# Editing an antibody against a Mesorhizobium DUF6894 protein

The target is a DUF6894 domain-containing protein from Mesorhizobium: MPRFYFDWDESNELAIVDDIGLELPDLAAAKAEAAQALAEWSKNVVPRADRQELAITVRDGHGDPCLKTHLIFEAIVLQFPN

The starting antibody Fv, numbered sequentially along each chain: VH: QVQLQESGPGLVAPSQSLSITCTVSGFSVSKHIVNWVRQPPGKGLEWLGMIYGKGTTDYNSALKSRLSISKDNSKSQVFLKMNSLHTDDTARYYCARSHLLYLVYWGQGTTVTVSS VL: DIVLTQSPASLSASVGETVTITCRASGNIETSLAWYQQKQGKSPQLLVYYASRLVDGVPSRFSGSGSGTQYSLKINSLQPDDFGSYYCQHTYVTPWTFGGGTKLEIK

Predicted complex (target, then binder):
């Protein structure tokens, strides 16, 4: 079974390097895994700026990036209150 | 090879402060989450808090006012400080490294006894 | 905070039996649950993550299941090496919490 690695980035800074990986049958499984991990991470991180990006980059068994997933929080002021 | 080792004072008096050091090898504390967990004698596990590679921390809400987690990336060390100790703080203290938010690598733990 | 309630608190069983340990969460944790094994005098070891995924090298006689607020760990055909304490833990939202533990003893 192929092994995939899941590196975590917060606003374009590498936050967590995956040196263990997971054995998963294919890229579709790795995508589902990254999506679930990203959702869990987002519940544990509170945005402190008007824009924050959480991303997981999936690397294959040779260490090469093959998929990136991300969630973006963005707050846009439409009108300041009177 | 990933290793974590806790080092603490052994015996501490009530009302004093506890300082425990987690020394790691085989990974960079700047790129991983390190957690603190304790276990009172004969009892279960209690999560104390964690520090992210960037230095952001989260704490056990019941203990937050007394806890501080910090680190020194260049020394490969993570620190736990707990103030205003009580005898109920007697426990074995562990540091552990996460993988996908789950605790995979654990130190052996160090026993701290809070007693007069 | 989310509270995890494990049952039973202790359990006696013989080699070859099948046992089930349960973990109830006080709120929906969306399968963000792990199981740890701790043998006497040793550090905990991760067995299961995401409620049902076995860590590499964990025997297939272990299985995790559940969703929402109800989770279980099943051990088929108990072996001598399986006796010890078991803890569930959630990672849904901080603070992370452990269940109270289940001590599995040889009958």
């Amino acid at each position: 079974m192929p092994r995939f690695y899941f590196d975590w980035d917060e606003s374009n800074e590498l936050a967590i390097v995956d040196d263990i990986g997971l054995e998963l049958p294919d890229l579709a499984a790795a995508k589902a895994e990254a999506a679930q991990a990203l959702a869990e991470w987002s519940k544990n991180v509170v945005p402190r700026a008007d824009r924050q990006e959480l991303a997981i980059t999936v690397r294959d068994g040779h260490g090469d990036p093959c998929l990136k997933t991300h969630l973006i929080f963005e707050a846009i002021v439409l009108q300041f209150p009177n | 090879q990933v290793q974590l080792q806790e080092s603490g004072p052994g015996l501490v008096a009530p009302s004093q402060s506890l300082s425990i050091t987690c020394t790691v090898s085989g990974f960079s504390v700047s790129k991983h989450i390190v957690n603190w967990v304790r276990q009172p004698p004969g009892k279960g596990l209690e999560w104390l808090g964690m520090i992210y590679g960037k230095g952001t921390t989260d704490y056990n809400s019941a203990l937050k006012s007394r806890l501080s987690i910090s680190k020194d990336n260049s020394k490969s060390q993570v620190f736990l400080k707990m103030n205003s100790l009580h005898t109920d703080d007697t426990a074995r203290y562990y540091c552990a490294r996460s993988h996908l938010l789950y605790l995979v690598y654990w130190g052996q733990g160090t026993t701290v006894t809070v007693s007069s | 905070d989310i509270v995890l309630t494990q049952s039973p608190a202790s359990l006696s069983a013989s080699v070859g039996e099948t046992v089930t340990i349960t973990c109830r969460a006080s709120g929906n944790i969306e399968t963000s649950l792990a199981w740890y094994q701790q043998k006497q005098g040793k550090s905990p070891q991760l067995l299961v993550y995401y409620a049902s995924r076995l860590v590499d090298g964990v025997p297939s006689r272990f299985s995790g299941s559940g969703s929402g607020t109800q989770y279980s760990l099943k051990i088929n055909s108990l072996q001598p090496d399986d006796f010890g304490s078991y803890y569930c833990q959630h990672t849904y939202v901080t603070p992370w919490t452990f269940g109270g533990g289940t001590k599995l003893e040889i009958k």

All structures and binding outcomes here are computed predictions, not laboratory measurements.

## Contacts with the target's strands, loops and helix

Step 1. What does heavy-chain H99→R do to binding?

Result: Predicted affinity is about the same, so the starting design remains the baseline, the best design so far. In CDR-H3, histidine hydrogen-bonds to target D18 and rests against I20, G21 and L22. Arginine makes a salt bridge to D18 and keeps I20 but leaves the other two, so gain and loss may cancel.

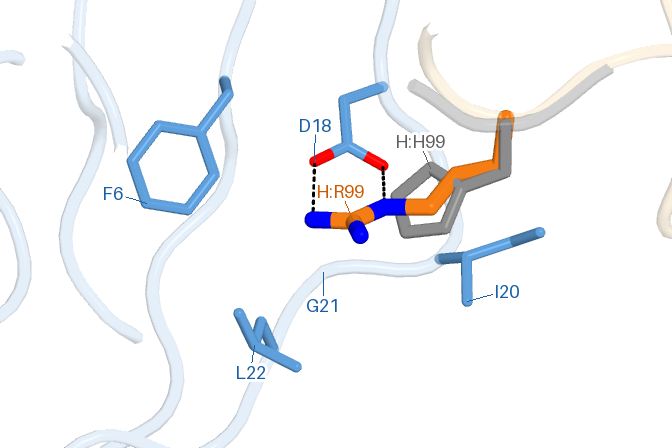
Heavy-chain H99→R, with the old side chain gray, the new one orange, and target residues including D18, I20 and L22 blue. Dashes in these pictures mark polar contacts in a single prediction; the text counts only contacts that most of the models share.

Step 2. How does light-chain R53→N fare?

Result: Modelled binding is essentially unchanged, and the baseline stays. This CDR-L2 position trades a salt bridge with target E33 for a hydrogen bond to the backbone of target E23, suggesting that the charge pair is replaceable.

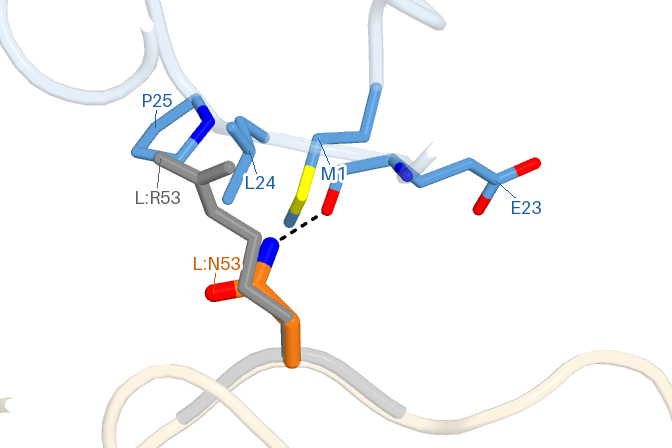
Light-chain R53→N near target E23, L24 and P25, with the old binder overlaid on the new pose.

Step 3. What follows from heavy-chain I33→L?

Result: Expected binding holds level, and the edit is not kept. The CDR-H1 isoleucine lies against target I16, which the differently branched leucine only grazes. A new hydrogen bond from light-chain T91 to target E40 may compensate.

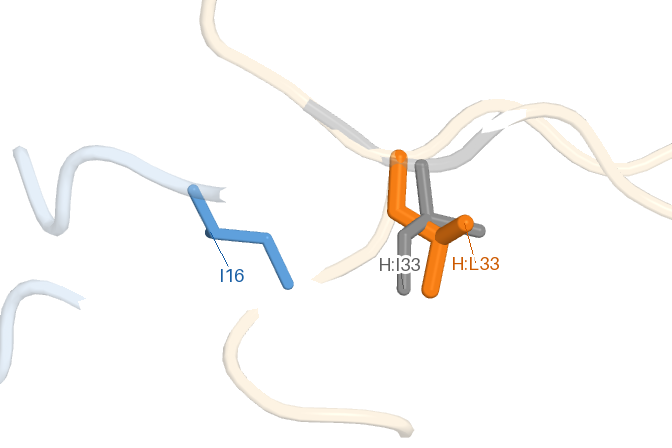
Heavy-chain I33→L beside target I16.

Step 4. What is the effect of light-chain E30→D?

Result: Predicted affinity hardly moves, so the baseline stands. Aspartate keeps the negative charge in CDR-L1 but is one carbon shorter, and the salt bridge to target K43 disappears. That bridge appears to contribute little in this design.

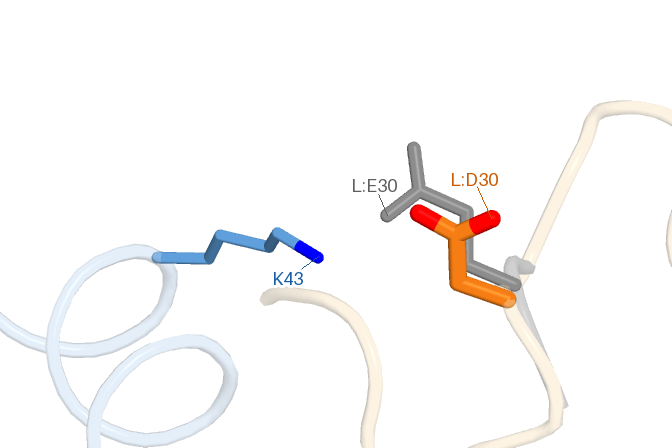
Light-chain E30→D beside target K43.

Step 5. What happens with heavy-chain G26→R + light-chain S32→T?

Result: The design is expected to be a far weaker binder and is discarded. Light-chain S32 hydrogen-bonds to E40 on the target's helix, whereas threonine only brushes target Q36. Hydrogen bonds from heavy-chain Y102 to E40 and light-chain T31 to Q36 also vanish. In CDR-H1, glycine skims target D19, and arginine finds no lasting partner. Threonine's extra methyl may disturb the polar network, but the two edits' effects cannot be separated.

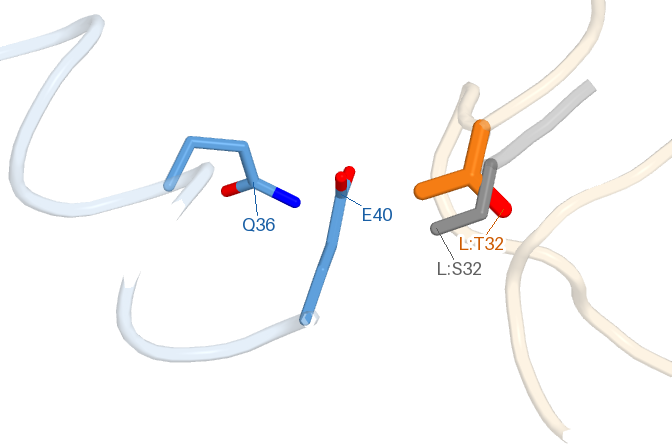
Light-chain S32→T with target Q36 and E40.

Step 6. How does the design respond to heavy-chain K31→T?

Result: The modelled interaction is about as strong as before, and lysine stays. Both residues lie against target V17 and form a backbone-to-backbone hydrogen bond with it. Such a bond needs no particular side chain, which probably explains the tolerance at this CDR-H1 site.

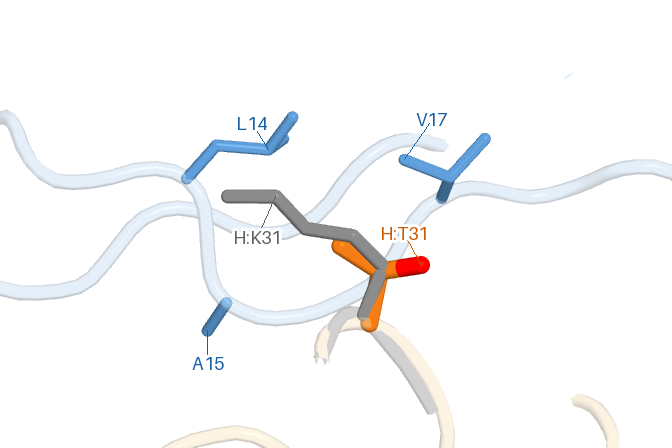
Heavy-chain K31→T alongside target L14, A15 and V17.

## CDR-H3 and the surface around target W8

Step 7. What does heavy-chain L101→I change?

Result: The edit is predicted to weaken binding and is dropped. Leucine contacts target W8 and E40, while isoleucine retains only E40, and heavy-chain Y102 loses its hydrogen bond to that glutamate. Branching nearer the backbone seems to fit poorly, even though size and hydrophobicity are conserved.

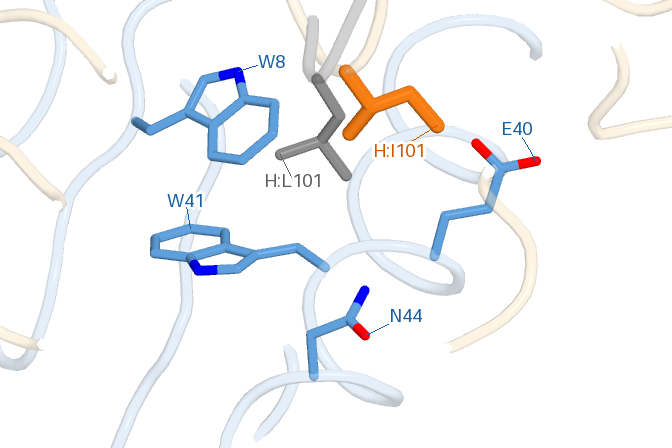
Heavy-chain L101→I among target W8, E40, W41 and N44.

Step 8. How does heavy-chain K31→R + L100→F compare with the baseline?

Result: Predicted affinity is higher, and both edits enter the baseline. Heavy-chain F100 keeps leucine's contacts with target W8 and L22 and adds F6 and A37, plausibly because its ring covers this nonpolar patch more fully. Heavy-chain R31 keeps the V17 contacts and also reaches target L14, hydrogen-bonding to its backbone. Either edit, or both, could account for the gain.

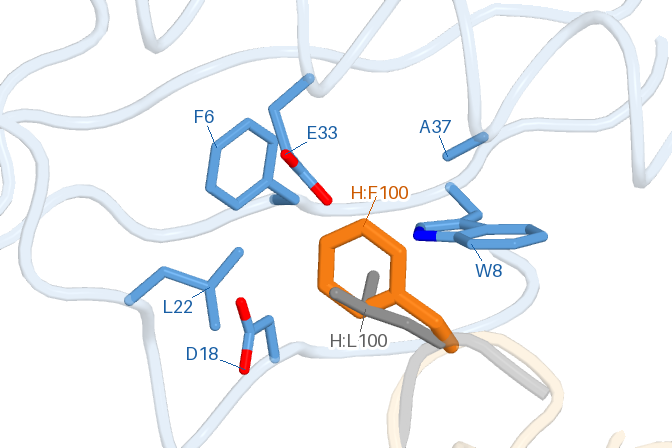
Heavy-chain L100→F among target F6, W8, L22 and A37.

Step 9. What comes of heavy-chain F100→R + L101→N?

Result: The modelled interaction gets weaker, and neither edit is kept. Arginine still meets target W8 and forms a salt bridge with E33, but gives up F6, L22 and A37. Asparagine makes only glancing contact with target W8, E40 and N44. The new charge pair apparently cannot repay the packing lost across both positions.

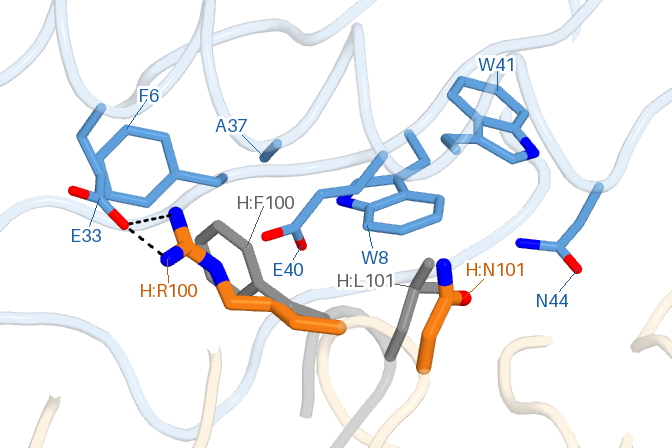
Heavy-chain F100→R + L101→N with target F6, W8, E33, A37 and E40.

Step 10. Where does heavy-chain F100→L + Y102→N lead?

Result: The pair is predicted to diminish binding, so the baseline holds. Leucine retains target W8 and L22 but misses F6 and A37. The short asparagine loses tyrosine's hydrogen bond to target E40 and has no stable contact in its place. Either loss could matter.

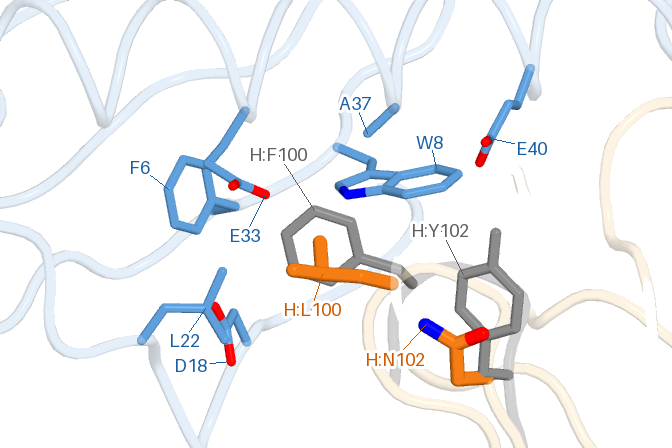
Heavy-chain F100→L + Y102→N with target F6, W8, L22, A37 and E40.

Step 11. How does heavy-chain F100→G affect binding?

Result: Predicted affinity is far lower, and phenylalanine stays. With no side chain, glycine abandons the packing against target F6, W8, L22 and A37 and scarcely reaches W8 and I16. This single edit isolates the importance of position 100, probably because it leaves the patch uncovered and may also loosen the loop.

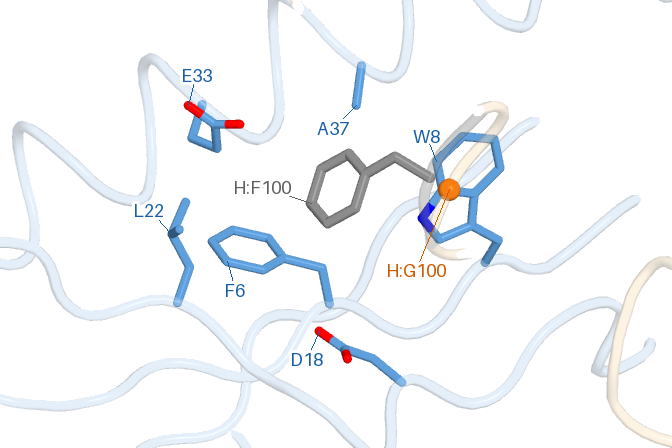
Heavy-chain F100→G facing target F6, W8, L22 and A37.

Step 12. What is the outcome of heavy-chain H99→R + light-chain E30→Q?

Result: This design is expected to be a weaker binder and is set aside. Arginine again bridges to target D18, but both it and heavy-chain F100 lose contact with target L22. Glutamine replaces the salt bridge to target K43 with a hydrogen bond. The same arginine edit was tolerated in step 1, as was losing the K43 bridge in step 4. The cost may come from the combination or from the neighbouring phenylalanine; the contacts do not settle it.

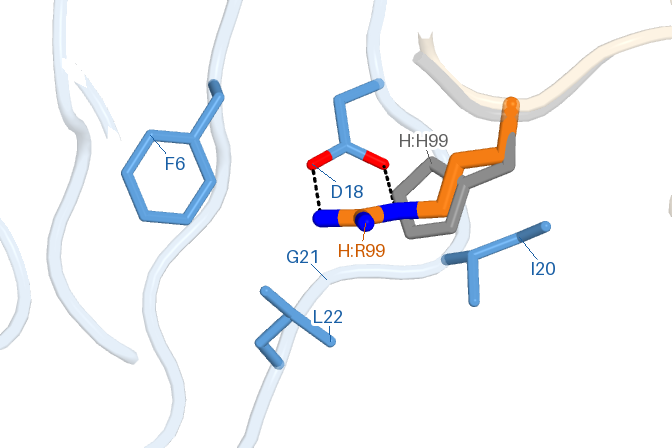
Heavy-chain H99→R near target D18, I20, G21 and L22.

Step 13. What does heavy-chain R31→K + F100→H bring about?

Result: The modelled interaction gets much weaker, and the baseline is retained. Lysine keeps target V17 but loses L14. Histidine touches target F6 and W8 but not L22 or A37, and heavy-chain H99 loses its hydrogen bond to target D18. A smaller, more polar ring may suit the patch poorly, though the change at position 31 could share the blame.

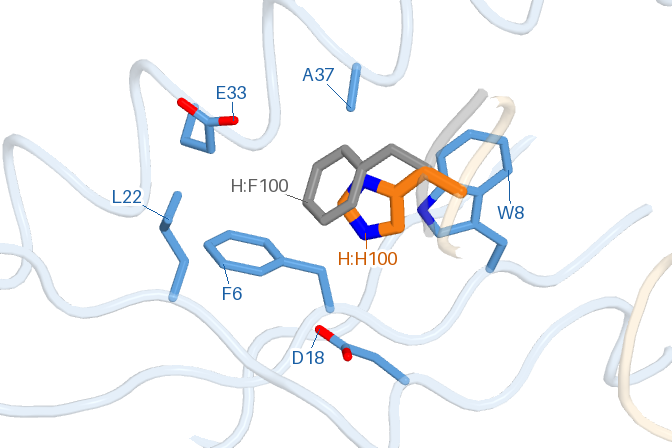
Heavy-chain F100→H among target F6, W8, L22 and A37.

## CDR-H2 and CDR-L2 along the target's helix

Step 14. How does heavy-chain Y52→W fare?

Result: The edit is predicted to boost binding and joins the baseline. Tyrosine only skims target W41, N44 and V45, whereas tryptophan settles against I16 and W41. Its larger ring system likely spans the nonpolar surface between strand and helix more effectively.

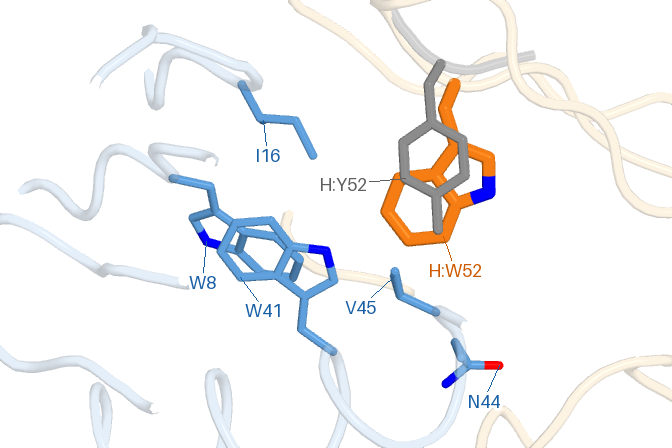
Heavy-chain Y52→W with target I16, W41, N44 and V45.

Step 15. What follows from light-chain R53→K?

Result: Predicted affinity is about the same, and arginine stays. Lysine preserves the salt bridge to target E33, lies against that residue and adds a hydrogen bond to target Q36. Together with step 2, this suggests a site that accepts several polar side chains.

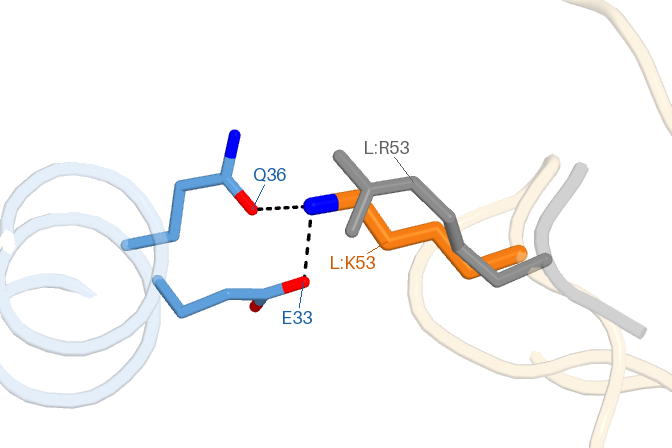
Light-chain R53→K beside target E33 and Q36.

## The whole interface

The best design comes from step 14 and carries heavy-chain K31→R + Y52→W + L100→F. It is expected to be a far stronger binder than the starting antibody.

Its sequence: VH: QVQLQESGPGLVAPSQSLSITCTVSGFSVSRHIVNWVRQPPGKGLEWLGMIWGKGTTDYNSALKSRLSISKDNSKSQVFLKMNSLHTDDTARYYCARSHFLYLVYWGQGTTVTVSS VL: DIVLTQSPASLSASVGETVTITCRASGNIETSLAWYQQKQGKSPQLLVYYASRLVDGVPSRFSGSGSGTQYSLKINSLQPDDFGSYYCQHTYVTPWTFGGGTKLEIK

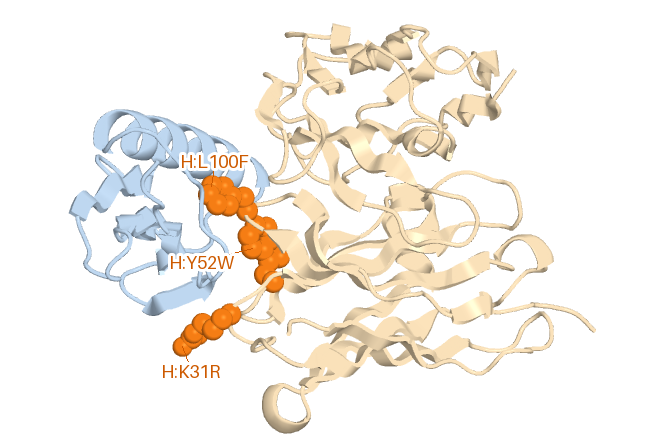
The final complex, with the target pale blue, the binder pale orange and the side chains that differ from the start as orange spheres.

The predictions favor broad hydrophobic coverage of this target: phenylalanine at heavy-chain 100 against target F6, W8, L22 and A37, leucine at heavy-chain 101 against W8 and E40, and tryptophan at heavy-chain 52 against I16 and W41. Heavy-chain 31 pairs with target V17 through its backbone, and arginine there may add value by reaching L14.

The favored designs also keep their polar partners for the helix. Heavy-chain Y102 and light-chain S32 offer hydroxyls to target E40, although neither is tested alone, and CDR-L3 hydrogen-bonds to target N44. The salt bridges from light-chain 30 and 53 appear individually dispensable.

The predictions argue most directly against glycine at heavy-chain 100 and isoleucine at heavy-chain 101. Paired edits suggest, less certainly, avoiding polar or charged residues at those two positions and changes that disturb the hydrogen bonds to target E40.